Q: What chemical problem does this site on the bacterial DUF7768 domain-containing protein pose for a nanobody?

A: It mixes exposed hydrophobic side chains and strand backbone with charges of both signs, so a binder has to cover greasy surface while finding partners for nearby polar groups. The structures here, and every gain or loss in binding, come from computation rather than measurement.

Q: These are the sequences, numbered sequentially rather than by an antibody scheme.

Target: MEKALAYVCCPSDAGKAKMQKYCRKIYELGYVPICPQFGFSPFLNEGEAEDMQAFQRMSHMVLRRCRMVVVCGKEMTGTMNTEISMADRLHIICTTLDGLIRIKEAQ

Starting nanobody: QVQLVESGGGLVQAGGSLRLSCAASGYTYRILDMGWYRQAPGKERELVAGIIWSGDLTYYADSVKGRFTISRDNAKNTVYLQMNSLKPEDTAVYYCAAEAVGGKVKEYWGQGTQVTVSS

Structure prediction before any mutation:
Amino acid sequence: MEKALAYVCCPSDAGKAKMQKYCRKIYELGYVPICPQFGFSPFLNEGEAEDMQAFQRMSHMVLRRCRMVVVCGKEMTGTMNTEISMADRLHIICTTLDGLIRIKEAQ
Amino acid sequence: QVQLVESGGGLVQAGGSLRLSCAASGYTYRILDMGWYRQAPGKERELVAGIIWSGDLTYYADSVKGRFTISRDNAKNTVYLQMNSLKPEDTAVYYCAAEAVGGKVKEYWGQGTQVTVSS
Repeated sequence: MEKALAYVCCPSDAGKAKMQKYCRKIYELGYVPICPQFGFSPFLNEGEAEDMQAFQRMSHMVLRRCRMVVVCGKEMTGTMNTEISMADRLHIICTTLDGLIRIKEAQ
Repeated sequence: QVQLVESGGGLVQAGGSLRLSCAASGYTYRILDMGWYRQAPGKERELVAGIIWSGDLTYYADSVKGRFTISRDNAKNTVYLQMNSLKPEDTAVYYCAAEAVGGKVKEYWGQGTQVTVSS
């Protein structure tokens, strides 16, 4: 069966090392991690308002195509709350990384 | 803050049934999942069953599959654990737990309810 896409929901300032660890763990659990910071930030200029708006729009576009949203870490931001609310409206599964581990270990 | 209150525990003979309830109260939090854990004397706390709030995705420990069913009431922030075909090894304190988001991602636990299954 095709592996499910899992949107990585974490603070944008979590840092590359933490984001890599989240993605690695999600991959090890059998999902395809989707992390907009790795996909979009390298070609967008943080100093440009239009680029930051584009980052947000592209992130929401890929979120809509994911099977789930995975909240990683313990910190919350306004952007993360928006992503969680969007998942709820779209009936996209929303859990935490710990929740995903619990599901895998119970199977 | 979120508060969890369990009910429905008690003494039952082997082969019997019990239904546990866990009511979540508090606001400004979004519950992401809820579940049941148990701890027998001298043992570590173990997962029994859980439900991801969005999408009603359920999961169970192998030891209870086919015998226990977790469910929720959409009109209430309440989860239920229907425990059928109870065995003496199911004897434990059963704890409700929830993971919720607010200012941070936090885990909440109830005080526990005793389930005793006699031979």

Each step changes the parent, the best design so far. What does Y59Q/V105T do?

A: Predicted binding is far weaker, and no reliable pose emerges. In the parent, CDR2's Y59 lies against target R102, I103 and A106, while CDR3's V105 packs on target K74 and M76 and shares a backbone hydrogen bond with K74. Both replacements are more polar, which may undermine that packing.

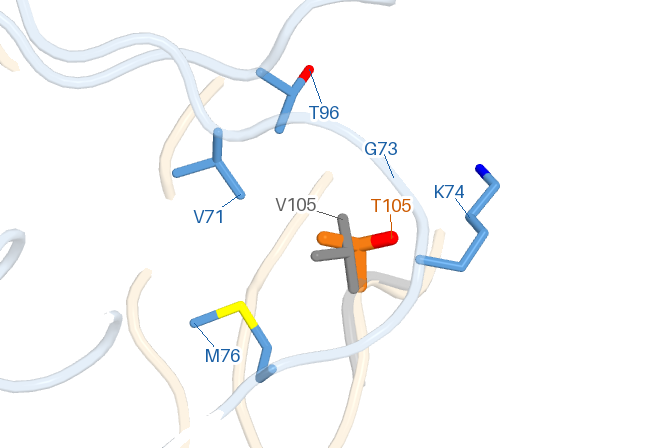
V105T near target K74 and M76, with the old side chain gray, the new one orange and target residues blue. These views use one predicted model apiece and draw its polar contacts as dashes; the text counts only contacts that most of the models share.

Q: And R30L/L57I?

A: It scores below the parent. CDR1's R30 rests on target I84 and hydrogen-bonds to S85; leucine cannot make that bond and only grazes I84. In CDR2, I57 gains packing on target I93, apparently too little to compensate.

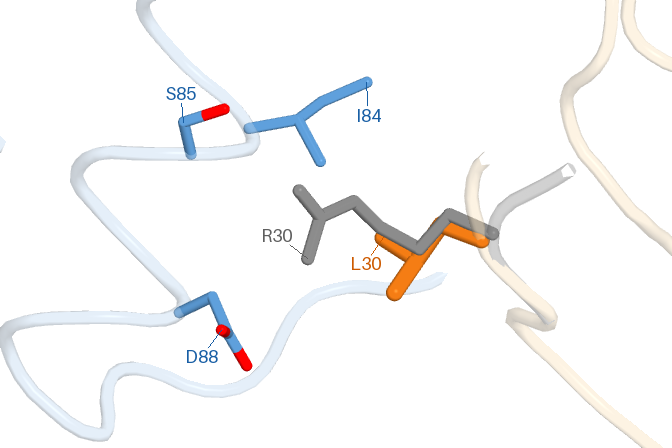
R30L beside target I84, S85 and D88.

Q: How does R30G/Y59H fare?

A: It falls far below the parent, without a dependable pose. Glycine removes the side chain that meets target I84 and S85, and histidine offers the helix around target I103 a smaller, more polar ring. Either could be responsible.

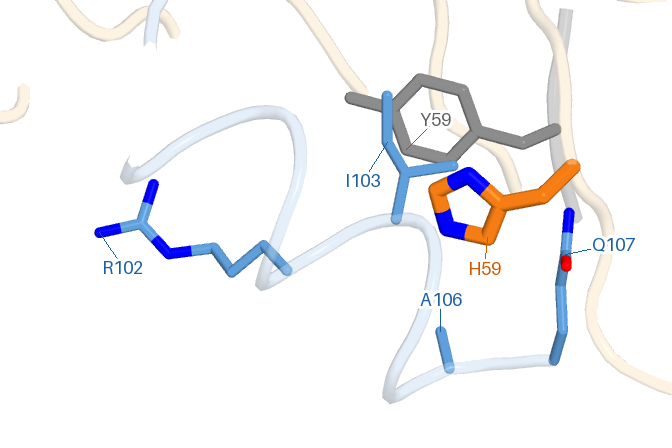
Y59H beside target R102, I103 and A106.

Q: What about R30P/G103F?

A: Predicted binding is much weaker, and the placement is uncertain. Proline gives up arginine's hydrogen bond and constrains CDR1. Phenylalanine adds bulk in CDR3 where glycine only brushes target M76, and may disturb that loop.

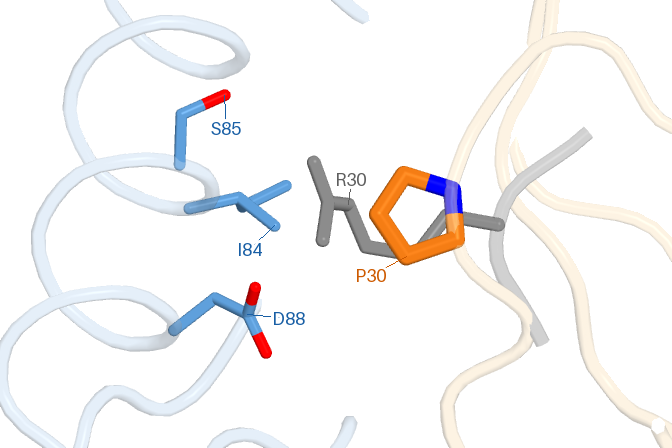
R30P near target I84, S85 and D88.

Q: And R30G/G103F?

A: This scores far below the parent too. Binder G30 keeps no lasting contact, and F103 touches target M76 as lightly as glycine does. The ring thus adds no evident packing to offset the loss at target I84 and S85.

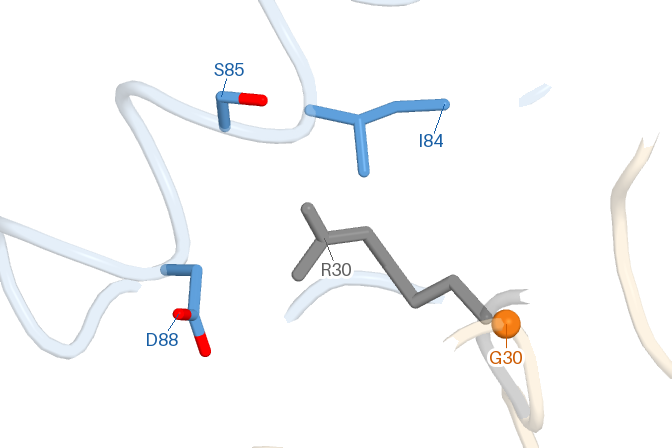
R30G near target I84, S85 and D88.

Q: What happens with L32G/S54Y?

A: Predicted binding is far weaker, with no trustworthy pose. CDR1's L32 sits lightly against target V71 and the C94 to T96 strand, and CDR2's S54 hydrogen-bonds to the C94 backbone. Glycine may leave a gap, while tyrosine may be too large for serine's close approach.

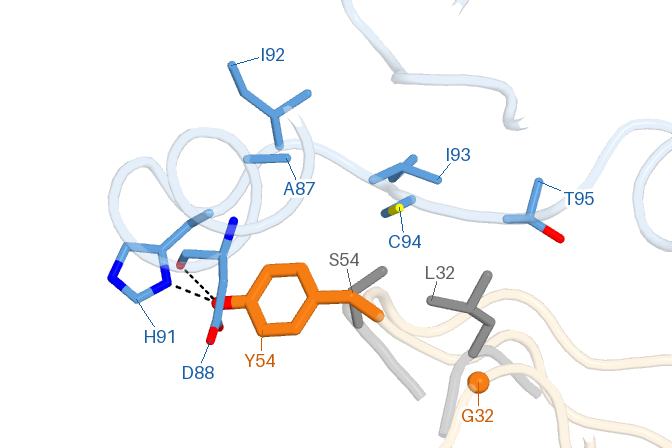
L32G/S54Y around target I93, C94 and T95.

Q: What of Y59E/K104R?

A: It scores well below the parent and cannot be placed with confidence. Arginine keeps the charge that CDR3's K104 uses in a salt bridge with target E75. Glutamate, however, puts a charge where a ring covers target I103 and A106, making it the likelier culprit.

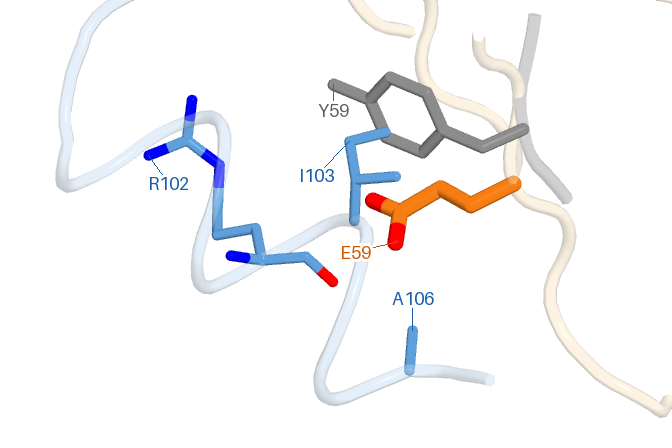
Y59E beside target R102, I103 and A106.

Q: And D33E/G103R?

A: Predicted binding is stronger, and this becomes the parent. CDR1's E33 keeps aspartate's salt bridge to target R102, and binder R103, like glycine, only skims target M76. Glutamate's extra reach might suit the bridge, but the unchanged contacts don't explain the gain.

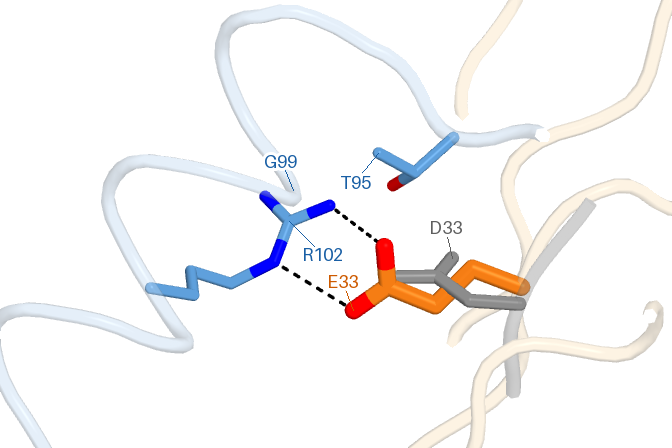
D33E near target T95, G99 and R102.

Q: How does L32Q/E99L compare?

A: It scores far below its new parent, with no convincing pose. CDR3's E99 packs on and hydrogen-bonds to target T96 and forms a salt bridge with R102. Leucine ends a possible repulsion from target D98 but forfeits both polar bonds, while binder Q32 brings an amide near hydrophobic target V71 and I84.

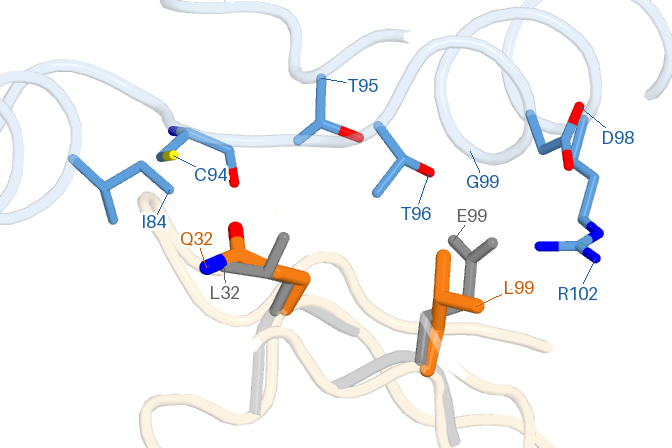
L32Q/E99L around target C94, T96, D98 and R102.

Q: What does R30Y/G102N give?

A: Much weaker predicted binding. Binder Y30 packs on target I84, S85 and D88 and keeps the S85 hydrogen bond, while CDR3's N102 loses glycine's faint touch on target M76. Those contacts don't account for the drop; losing a positive charge near D88, or glycine's flexibility, might.

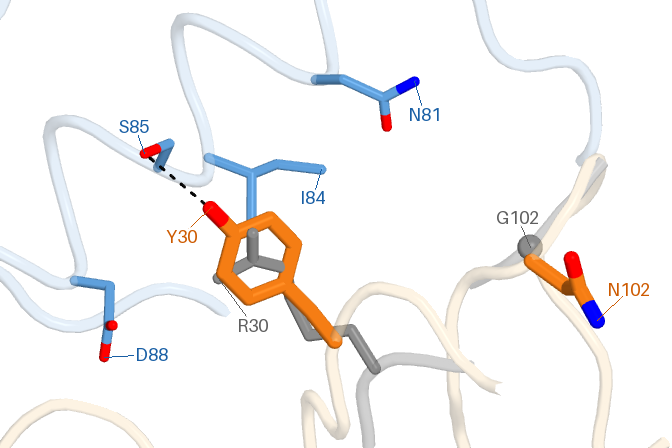
R30Y/G102N near target N81, I84, S85 and D88.

Q: And Y59L/G102Y?

A: The pair scores far below the parent. Binder L59 reaches target R102 and I103 but not A106, and Y102 finds no steady partner. Binder E33 gains packing and hydrogen bonds at target T96, but E99 stops packing there and V105 leaves target M76, suggesting that CDR3 shifts.

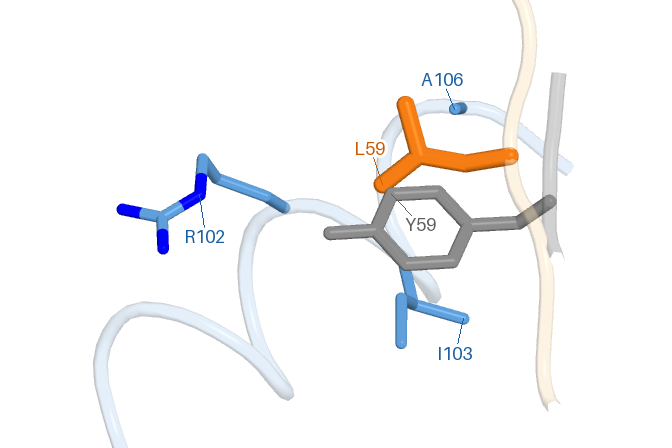
Y59L beside target R102, I103 and A106.

Q: What about Y29E/E107F?

A: It scores above the parent and replaces it. Neither residue at CDR1 position 29 holds a contact, and CDR3's F107 is as marginal against target R102 as glutamate is. Binder S54 gains packing on target I93, so the benefit may be indirect.

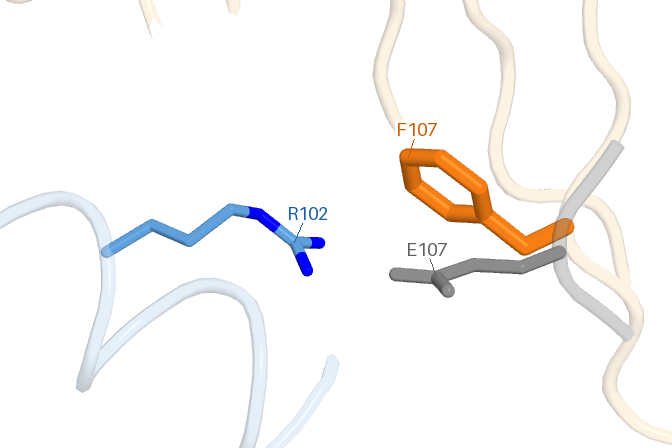
E107F near target R102.

Q: How about Y59I/V105L?

A: Predicted binding is weaker. Binder I59 retains only target I103, and L105 keeps its hold on target K74 but trades M76 for T96. Elsewhere, binder R30 moves its packing from target I84 to S85, I52 from T95 to I93, and S54 bonds to the backbone of A87 instead of C94. The nanobody seems to slide into a poorer fit.

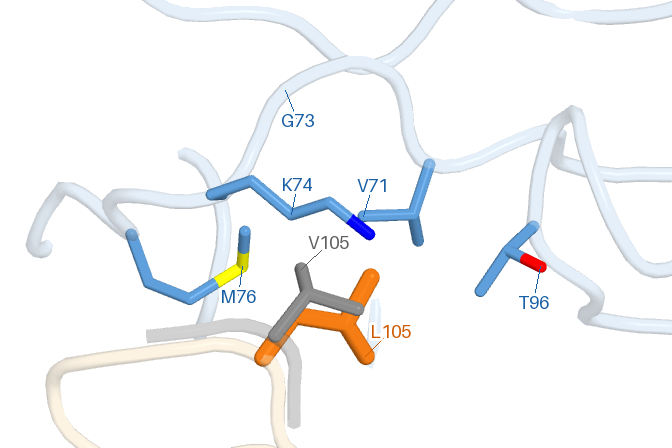
V105L among target K74, M76 and T96.

Q: And L32I/E33Y?

A: This one scores below the parent. Binder I32 packs more fully on target C94, T95 and T96, but Y33 replaces the salt bridge to target R102 with packing. Binder I52 and F107 gain contacts, while S54 and Y59 lose some. The missing charge pair plausibly outweighs the additions.

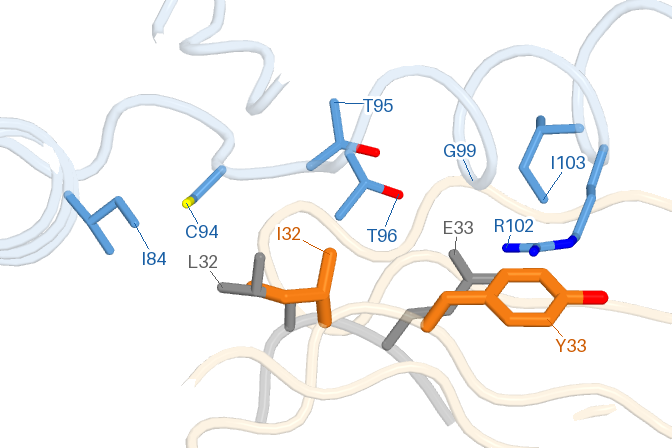
L32I/E33Y around target C94, T95, T96 and R102.

Q: What does Y59I/V101A do?

A: Predicted binding is far weaker. Again binder I59 covers only target I103, and S54 loses its packing on target I93. CDR3's A101 still meets target M76, though with less surface. The larger drop than with Y59I/V105L hints that valine's bulk matters at 101.

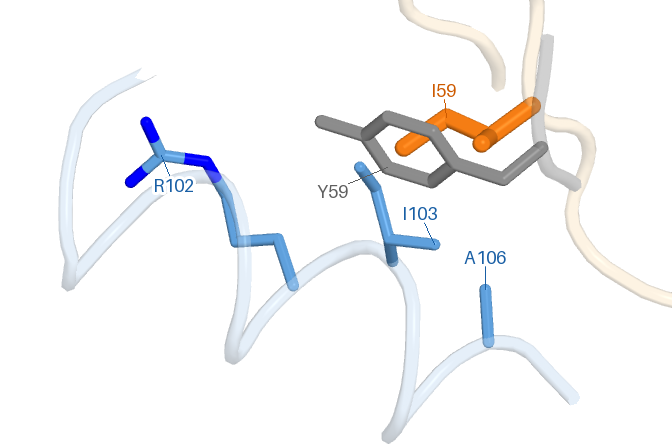
Y59I beside target R102, I103 and A106.

Q: And W53L/L57I?

A: Predicted binding is stronger, so both changes carry forward. CDR2 position 53 has no steady contact before or after, whereas I57 packs on target I93, which leucine does not. Binder L32 also gains target T95, and V101 reaches I84. The same I57 contact appears with R30L, suggesting that R30L causes that earlier loss, though neither step isolates L57I.

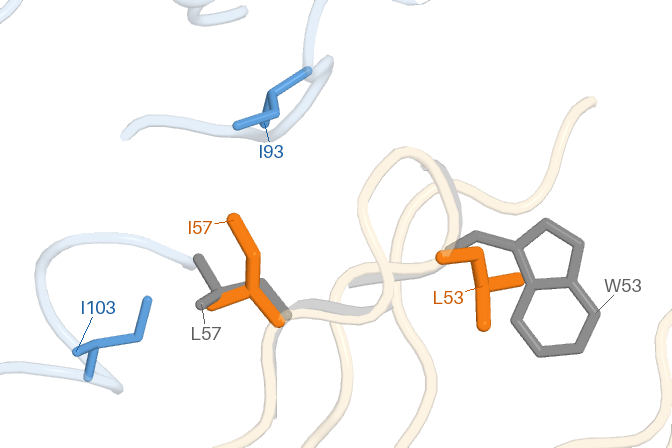
W53L/L57I near target I93 and I103.

Q: What happens with L32R/I52R?

A: It scores far below the parent, and no pose is reliable. Binder L32 packs on target C94 and T95, and CDR2's I52 on target T95 and I103. Long, charged side chains probably fit badly in this largely nonpolar patch near positive target R102.

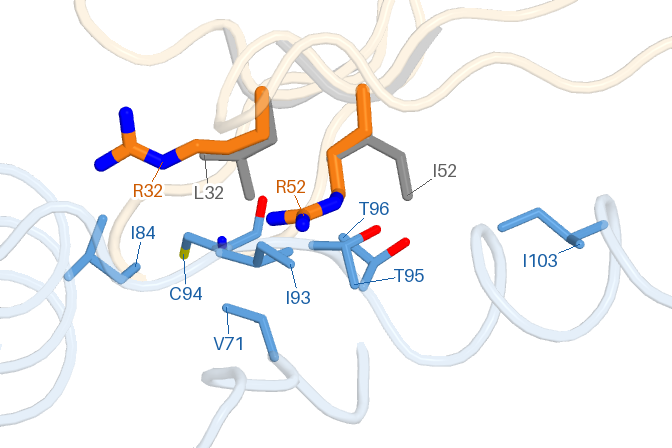
L32R/I52R laid onto the parent's pose, near target C94, T95 and I103.

Q: Which design comes out best overall?

A: The one carrying Y29E/D33E/W53L/L57I/G103R/E107F. It scores far above the start and has a confidently predicted interface.

Final nanobody: QVQLVESGGGLVQAGGSLRLSCAASGYTERILEMGWYRQAPGKERELVAGIILSGDITYYADSVKGRFTISRDNAKNTVYLQMNSLKPEDTAVYYCAAEAVGRKVKFYWGQGTQVTVSS

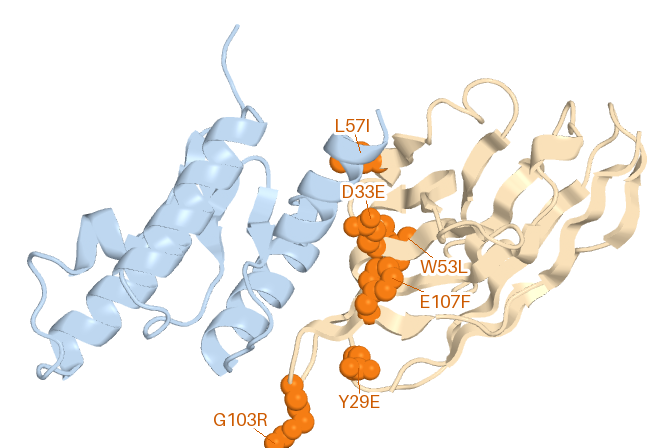
The final complex, with the target pale blue, the binder pale orange and side chains that differ from the start as orange spheres.

Q: So what does this target want from a binder?

A: The predictions favor hydrophobic side chains at binder 32, 52 and 57 over target I93 to T95 and I103, with a small serine at 54 bonding to the C94 backbone. They favor tyrosine at 59, spanning target R102, I103 and A106, and valines at 101 and 105 around target M76.

Charges frame that packing. Acids at binder 33 and 99 pair with target R102, and K104 with target E75. In the final model, binder R30 adds a salt bridge to target D88 to its contacts with I84 and S85, and the backbone of binder G102 hydrogen-bonds to target N81.

Every design that replaces binder R30, Y59 or G102, removes an acid facing target R102, or puts glycine or a polar residue at 32 scores below its parent. Since all changes come in pairs, these are patterns rather than individual verdicts. The predicted gains come from conservative swaps and changes at the margins that leave the main contacts intact.